# Editing a nanobody against a thioredoxin-like protein

The target is thioredoxin 1-like from Antennarius striatus.

Target sequence: MSSSGEVIVIHSEEEFKTKVLQSSSLVIVDFYAEWCGPCRQFSPVLRKAGKMFKDDVVIVKVDIDEVSTLADTYSVRSIPTVIVFQDGQIVERKEGAMPEQALTAFIQTRIGKK

Starting nanobody, numbered sequentially along the chain: EVQLVESGGGLVQPGGSLRLSCTTSTSLSSLSLVGWYRQAPGKQRELVASIPSDGTTNYADSMKGRFTISRDNARNTVFLEMNNLTTEDTAVYYCNAYKLVGGTRLVSYWGQGTQVTVSS

Backbone model:
């Protein structure tokens, strides 16, 4: 199976449970859709962050059309939306695409508190 | 805020047809995407068809040939024509739209849903 060294794309609630809720890592979850322009602009920023912080965070993407129950569960009303999980609990939430510098600072703040 | 109002649902016999309407409170051209989703009992909500402000309509593979999405910009209304209905088409049908906000995100709006029941 391909390495998730950058970004993991999940396709079901079961994968979300194992890859996000049951993870002991800091998990950054991006809710997106393929037709979403701002999401497409944000995707390369996420991939770069996945490489830069591969030892500290796991980056996960959820397609809101493929797993719509997750969008409902987490009240995702705009895309892209980032929700950060630690030990199965939400610790941060941010709506809208971010430029690289903003995402880097966002992640560094969470890592630095360790 | 964008308000979406669905109409046209109801009870229909197998093989029948229905036309659903979704009227939006703002210009269709100001919305990046308007579409129809449905949710049957015990199932995940699924895309039926969508129509972007510019671009090609999109249909779920299982609906092609039976369902047609169209729009009337003058009336701010998107239509879903459903033909040759079967009991498997029984669901609540939702109108959904996305609007670009701040150049950074698409915000979704949902209608209340309209019930379609296919039963003899």
């Amino acid at each position: 199976m391909s390495s998730s060294g950058e970004v993991i794309v999940i396709h079901s609630e079961e994968e979300f449970k194992t890859k996000v809720l049951q993870s002991s890592s800091l998990v950054i979850v991006d809710f997106y859709a393929e037709w979403c322009g701002p999401c497409r602009q944000f995707s390369p920023v996420l991939r770069k962050a996945g490489k830069m912080f591969k030892d500290d965070v796991v980056i996960v993407k959820v397609d809101i059309d493929e797993v719509s129950t997750l969008a409902d569960t987490y009240s995702v009303r705009s895309i892209p939306t980032v929700i950060v999980f630690q030990d199965g609990q939400i610790v941060e939430r941010k709506e809208g695409a971010m430029p690289e510098q903003a995402l880097t600072a966002f992640i560094q703040t969470r890592i630095g508190k360790k | 805020e964008v308000q979406l109002v669905e109409s046209g649902g109801g009870l229909v016999q197998p093989g029948g047809s229905l036309r659903l309407s979704c009227t939006t409170s703002t210009s269709l051209s100001s919305l990046s995407l308007v579409g129809w989703y449905r949710q049957a009992p015990g199932k995940q909500r699924e895309l039926v068809a969508s129509i972007p402000s510019d671009g090609t309509t999109n249909y779920a593979d299982s609906m092609k040939g039976r369902f047609t999405i169209s729009r009337d910009n003058a009336r701010n209304t998107v239509f879903l024509e459903m033909n040759n209905l079967t009991t498997e088409d029984t669901a609540v049908y939702y109108c959904n739209a996305y609007k670009l906000v701040g150049g950074t995100r698409l915000v979704s709006y949902w209608g209340q849903g309209t019930q379609v029941t296919v039963s003899s």

Every structure and binding effect described here is a computed prediction, not a measurement.

## Design 1: R105F

The starting nanobody is our first parent, the design to beat. Its Arg105, in the CDR3 loop, lies against target Ser78, Glu95 and Gly96 and forms a salt bridge with Glu95. Does R105F damage binding?

Result: It does; predicted binding suffers badly. No reliable pose emerges, so we can only infer that a rigid ring fits poorly where a flexible chain lay.

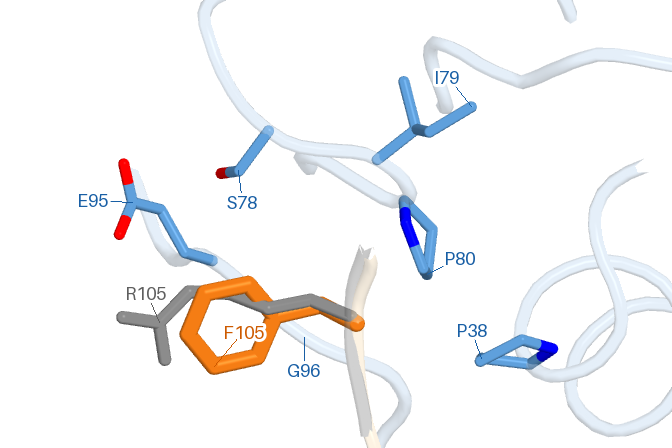
R105F near target Ser78, Glu95 and Gly96, with the old side chain gray, the new one orange and target residues blue. Only one of the repeated predictions is pictured each time, with dashes for its possible hydrogen bonds; some don't hold up in repeat predictions, and the text doesn't count them.

## Design 2: Y98L

The parent's Tyr98, also in CDR3, rests on target Trp35 and Ile79. Does Y98L do anything to binding?

Result: Yes, it greatly weakens predicted binding, and the placement becomes uncertain. Leucine may be too short to stand in for the ring.

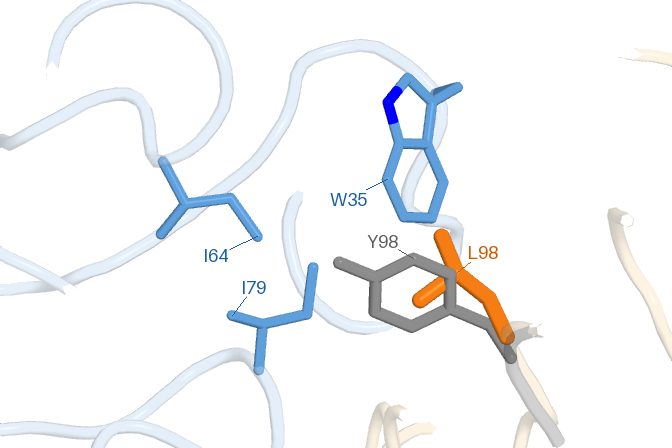
Y98L laid onto the parent's pose, with target Trp35, Ile64 and Ile79.

## Design 3: V107A

In CDR3, Val107 leans on target Ser78. What does V107A do to affinity?

Result: It leaves predicted affinity about the same. Ala107 only grazes target Arg77 and Ser78. The binder's Arg105 gains a hydrogen bond to Ser78, while its Gln44 loses one to the Glu66 backbone. Valine's bulk seems dispensable, but the parent stays.

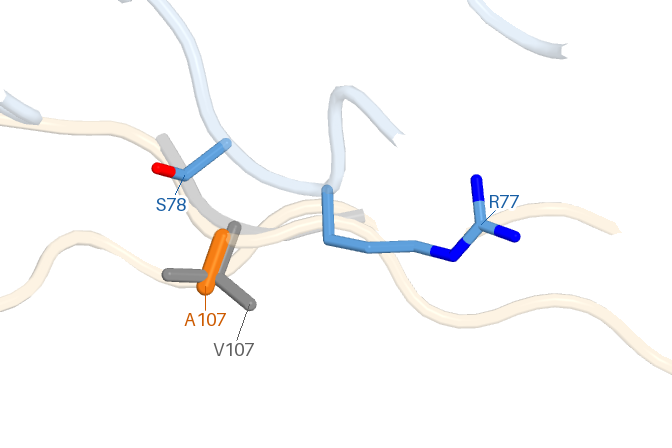
V107A beside target Arg77 and Ser78.

## Design 4: L33D and T104I

Leu33 in CDR1 touches target Trp35. Thr104 in CDR3 sits against target Gly96 and pairs its backbone with Ala97. Do L33D and T104I together strengthen, weaken or preserve binding?

Result: They weaken it greatly, by this estimate. Ile104 keeps threonine's contacts, but Asp33 finds no stable partner, and the binder's Tyr37 and Leu106 lose packing on Asp65 and Pro38, respectively. Aspartate may be unwelcome near the target's acidic Asp65, though this pair cannot separate the edits.

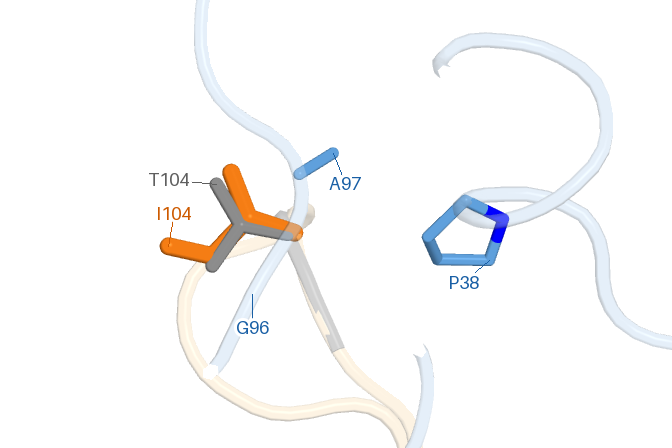
T104I with target Pro38, Gly96 and Ala97.

## Design 5: Y98F

Y98F removes only the hydroxyl from the binder ring that meets target Trp35 and Ile79. Does it improve or worsen binding?

Result: It worsens predicted binding. Phe98 keeps both contacts and adds target Ile64, while the binder's Ser108 loses a hydrogen bond to the Arg77 backbone. The hydroxyl appears useful, though the contacts do not show why.

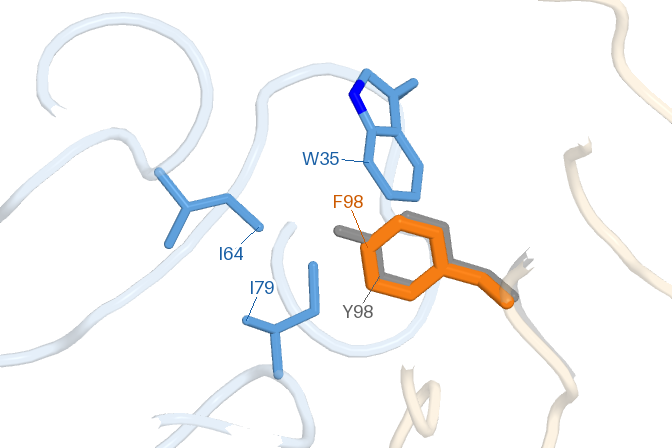
Y98F among target Trp35, Ile64 and Ile79.

## Design 6: R105M

R105M removes the binder's charge opposite target Glu95 but keeps a long, flexible chain. Does giving up that salt bridge damage binding?

Result: It doesn't; predicted binding improves. Met105 lies on target Glu95 and Gly96, even as the binder's Tyr37 lets go of Asp65 and Gln44 loses its bond to the Glu66 backbone. A slender, nonpolar chain apparently suits this spot better than a charged one. This design becomes the parent.

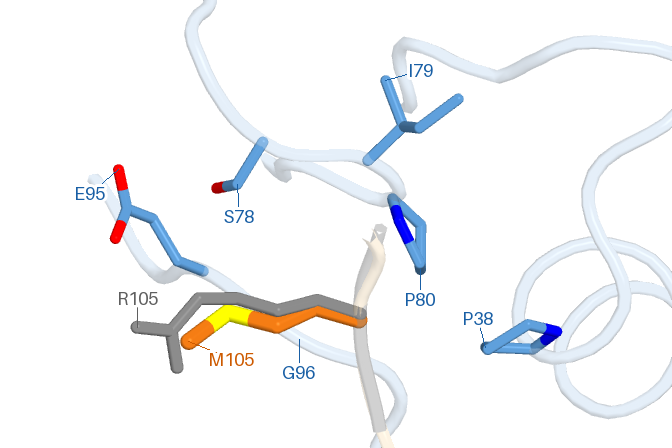
R105M near target Ser78, Glu95 and Gly96.

## Design 7: L33R and Y98R

The binder's Leu33 and Tyr98 both touch target Trp35, and Tyr98 also meets Ile79. Do L33R and Y98R together do anything to binding?

Result: Yes, they weaken predicted binding. Both arginines touch Trp35 and form salt bridges with target Asp65, and Arg98 also reaches Ile64. But the pose shifts, separating the binder's Leu100 from Pro38 and Thr104 from Gly96 and Ala97. Those CDR3 losses probably outweigh the new charge pairs.

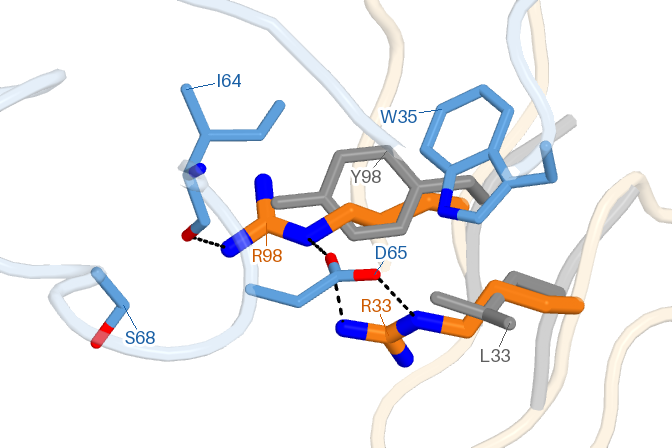
L33R and Y98R with target Trp35, Ile64, Asp65 and Ser68, the old binder laid onto the new pose.

## Design 8: Y98R

Now Y98R comes alone, replacing the binder's ring against target Trp35 and Ile79. What does it do to affinity?

Result: It lowers predicted affinity sharply. Arg98 touches Trp35 and pairs with target Asp65, but the binder again shifts away from Pro38, Gly96 and Ala97. In this parent, the salt bridge seems to come at the expense of CDR3's seating.

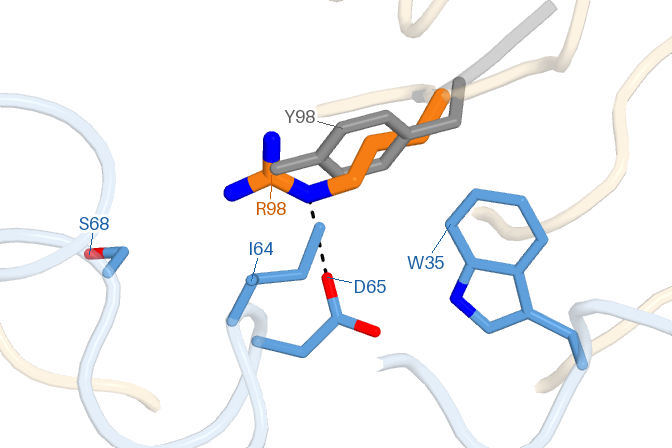
Y98R with target Trp35, Ile64, Asp65 and Ser68, the old binder laid onto the new pose.

## Design 9: S108Y

Ser108 in CDR3 hydrogen-bonds to the backbone of target Arg77 through both its backbone and its side chain. Does S108Y strengthen, weaken or preserve binding?

Result: It weakens it, by this estimate. Tyr108 keeps the backbone pairing, covers target Ile64, Val76, Arg77 and Ser78, and hydrogen-bonds to the Val76 backbone. The binder's Tyr37 regains its bond to Asp65, but Leu106 comes off Pro38. The bulky ring may fill this patch at a cost to the rest of the loop.

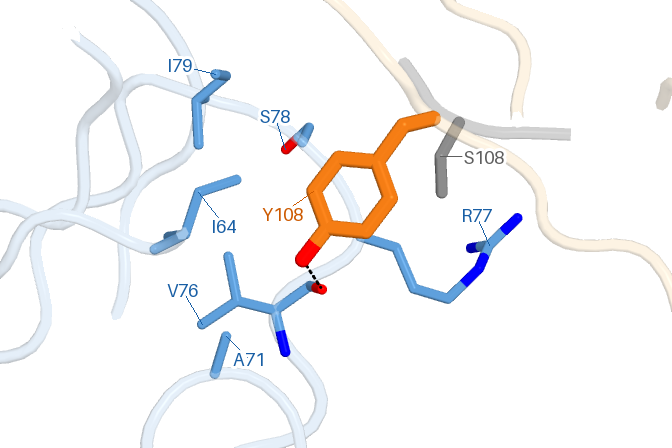
S108Y with target Ile64, Val76, Arg77 and Ser78.

## Design 10: T104I

Here T104I is the only edit, at the binder residue touching target Gly96 and Ala97. Does it improve or worsen binding?

Result: Neither; the prediction looks neutral, and the parent stays. Ile104 makes the same contacts, as suits a position bonded through its backbone. This points to L33D as the likelier problem in design 4, although the parent differed.

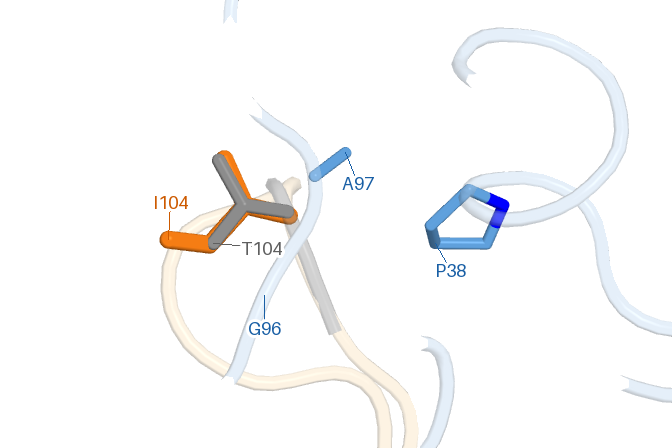
T104I beside target Pro38, Gly96 and Ala97.

## Design 11: L33R and T104A

L33R changes the binder's contact with target Trp35, while T104A trims the residue beside Gly96 and Ala97. Does the pair damage binding?

Result: It does; predicted binding suffers. Arg33 keeps Trp35 and forms a salt bridge with target Asp65. The pose shifts: Ala104 pairs its backbone with Ile79 instead, and the binder's Leu100 and Met105 lose their packing. The displaced loop is a plausible cause, but neither edit can be singled out.

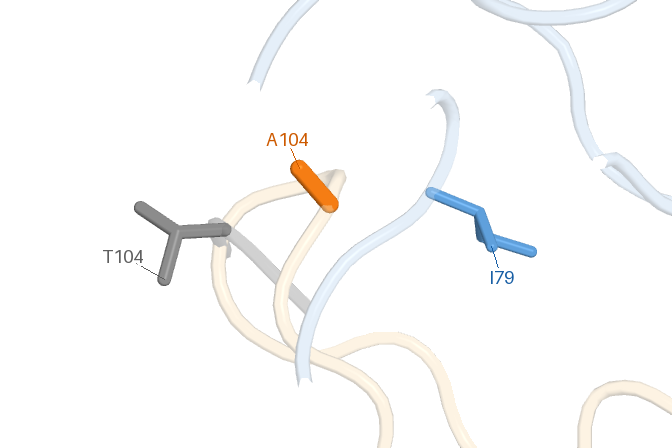
T104A with target Ile79, the old binder laid onto the new pose.

## Design 12: T104L and M105T

The parent's Thr104 and Met105 together cover target Glu95, Gly96 and Ala97. Do T104L and M105T do anything to binding?

Result: Yes, they weaken predicted binding. Leu104 keeps only the backbone bond to Ala97, and Thr105 touches Gly96 but not Glu95. Thinner coverage here may be the cause, despite new packing between the binder's Leu106 and target Ile79.

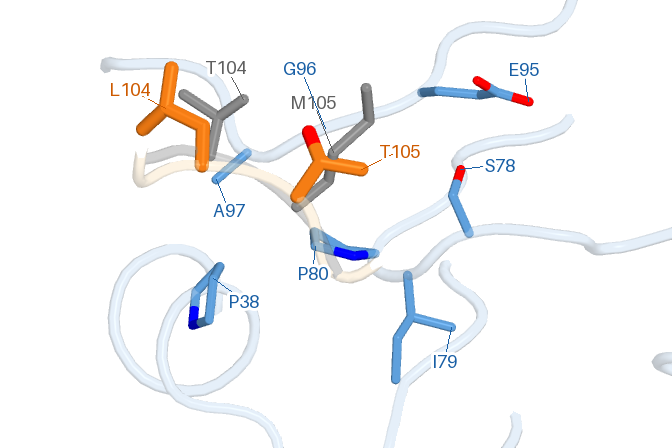
T104L and M105T near target Glu95, Gly96 and Ala97.

## Design 13: M105L

M105L puts a branched hydrophobic side chain where the binder meets target Glu95 and Gly96. What does it do to affinity?

Result: It lowers predicted affinity. Leu105 keeps both contacts and adds target Ser78 and Ile79, but the neighboring Thr104 no longer rests on Gly96. Shape seems to matter beyond hydrophobicity, with branching perhaps nudging the loop.

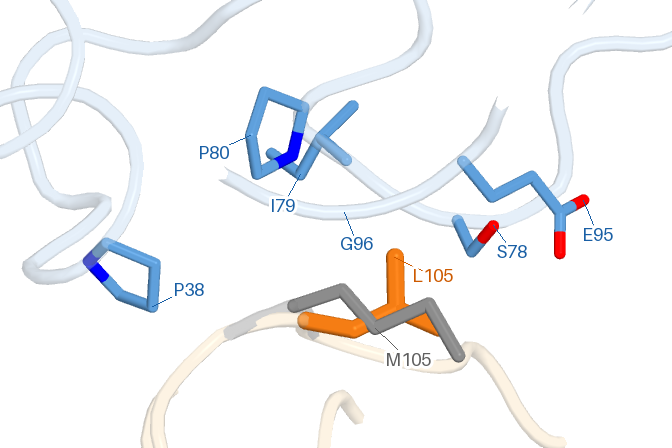
M105L among target Ser78, Ile79, Glu95 and Gly96.

## Design 14: M105Y

M105Y places a ring on the binder opposite target Glu95 and Gly96. Does it strengthen, weaken or preserve binding?

Result: It weakens it greatly, by this estimate. Tyr105 touches Ser78 and Gly96 but misses Glu95, and the binder's Thr104 slips off Gly96. Like the phenylalanine earlier, this suggests that the site disfavors rigid rings.

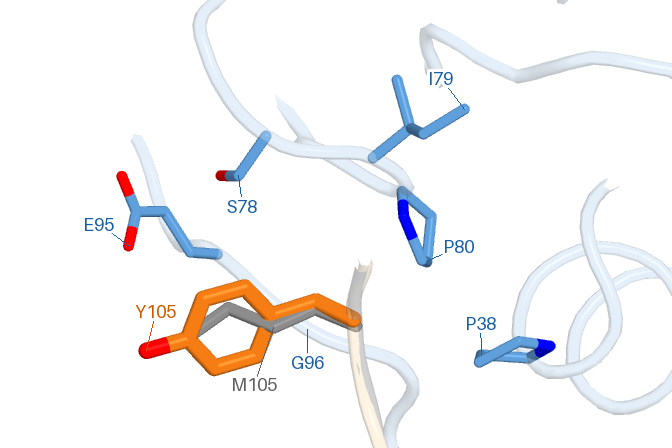
M105Y near target Ser78, Glu95 and Gly96.

## Design 15: S108M

S108M removes the binder hydroxyl that bonds to the backbone of target Arg77. Does it improve or worsen binding?

Result: It improves predicted binding. Met108 retains the backbone pairing and nestles against target Val76, Arg77 and Ser78. In the binder's framework, Tyr37 and Gln44 recover their contacts with Asp65 and Glu66. Methionine probably bends to fit where tyrosine cannot, since Leu106 stays on target Pro38. This is the new parent.

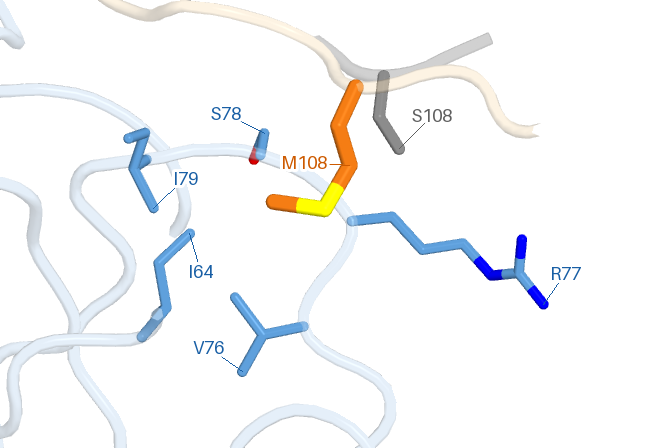
S108M with target Val76, Arg77 and Ser78.

## Design 16: P52R and Y98R

Pro52 in CDR2 has no consistent target contact, and in this parent Tyr98 rests on target Trp35. Do P52R and Y98R together damage binding?

Result: They don't; predicted binding improves. Arg52 lies against Trp35, and Arg98 forms a salt bridge with target Asp65. The binder's Leu106 trades Trp35 for Ile79, and Met108 trades Ser78 for Ile64.

Unlike in design 8, the pose holds. Arg52 may take over tyrosine's role, or Met108 may steady the loop; these designs cannot tell us which. Both edits carry forward into the new parent.

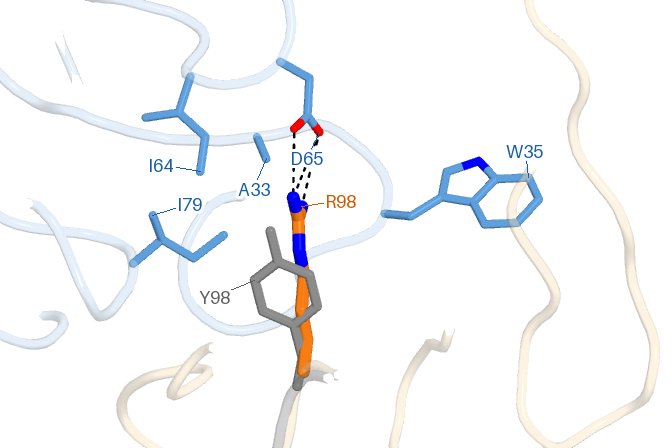
Y98R near target Trp35, Ile64, Asp65 and Ile79.

## Design 17: T104V and M108Q

The parent's Thr104 pairs with the backbone of target Ala97, while Met108 covers Ile64, Val76 and Arg77. Do T104V and M108Q do anything to binding?

Result: Yes, they greatly weaken predicted binding, leaving no dependable pose. Since isoleucine was tolerated at 104, polar glutamine on a largely hydrophobic patch is the likelier cause, though neither edit is tested alone.

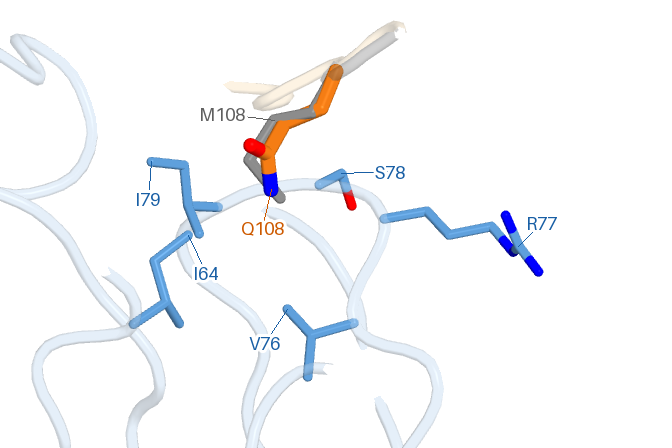
M108Q laid onto the parent's pose, with target Ile64, Val76 and Arg77.

## Design 18: G103D

Gly103 in CDR3 only brushes target Pro38 and Gln41. What does G103D do to affinity?

Result: It leaves predicted affinity essentially unchanged. Asp103 is just as peripheral, so its charge probably faces solvent. The parent stays.

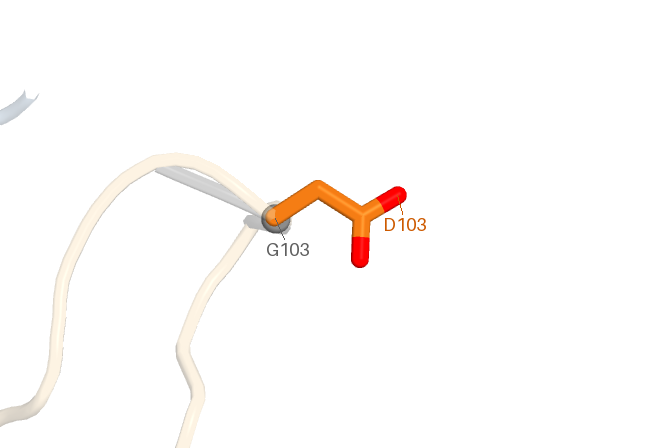
G103D, with no target residue close enough to be drawn.

## Design 19: R52M and V107T

The parent's Arg52 lies on target Trp35, and its Val107 now just skims Arg77 and Ser78. Do R52M and V107T strengthen, weaken or preserve binding?

Result: They preserve it, by this estimate. Met52 has no lasting contact, Thr107 hydrogen-bonds to target Ser78, and the binder's Leu106 loses packing on Ile79. The changes may cancel, or Arg52's contact may simply be dispensable. The parent stays.

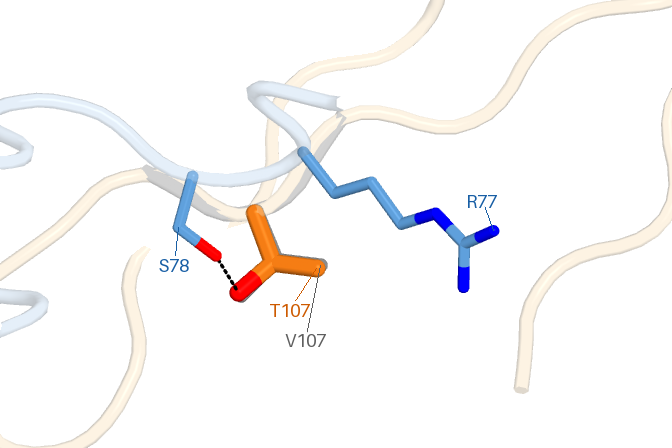
V107T beside target Arg77 and Ser78.

## What this target wants

Design 16 is the best overall, carrying P52R, Y98R, R105M and S108M. It has a confidently modelled interface and is predicted to bind far better than the start.

Final sequence: EVQLVESGGGLVQPGGSLRLSCTTSTSLSSLSLVGWYRQAPGKQRELVASIRSDGTTNYADSMKGRFTISRDNARNTVFLEMNNLTTEDTAVYYCNARKLVGGTMLVMYWGQGTQVTVSS

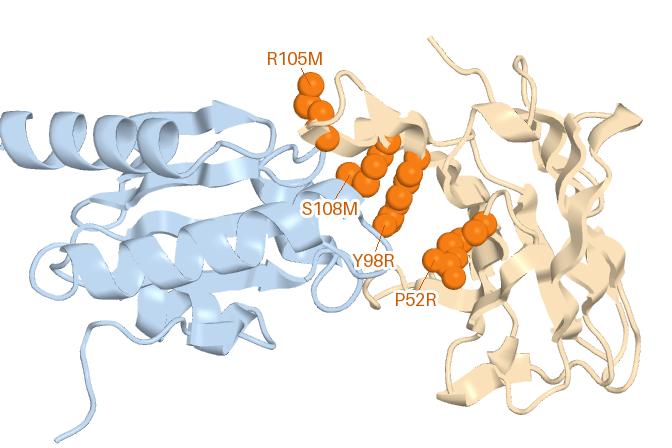
The final complex, with the target pale blue, the binder pale orange and the changed side chains as orange spheres.

The predictions favor a CDR3 held by backbone bonds from binder positions 104, 106 and 108 to target Ala97, Ile79 and Arg77, with Leu100 and Leu106 against target Pro38. The framework supplies a polar grip: Tyr37 meets target Asp65, Gln44 meets the stretch from Glu66 to Thr69, and Arg45 pairs with Asp72. These leucines and framework residues are never edited, so their value is inferred from contacts.

Flexible, unbranched, nonpolar side chains fare best at binder positions 105 and 108, with methionine lying over target Glu95 and Gly96 at the first and Ile64, Val76 and Arg77 at the second. Position 98 favors tyrosine in the earlier parents; arginine pairing with Asp65 is favored only alongside Met108 and an edit at 52. Positions 103 and 107 look tolerant, and 104 accepts isoleucine.

The predictions argue against rings at 105 or 108, branching at 105 and, less certainly, glutamine at 108 or a charge at 33. They also disfavor new contacts, even salt bridges, that come with CDR3 pulling away from target Pro38, Gly96 and Ala97.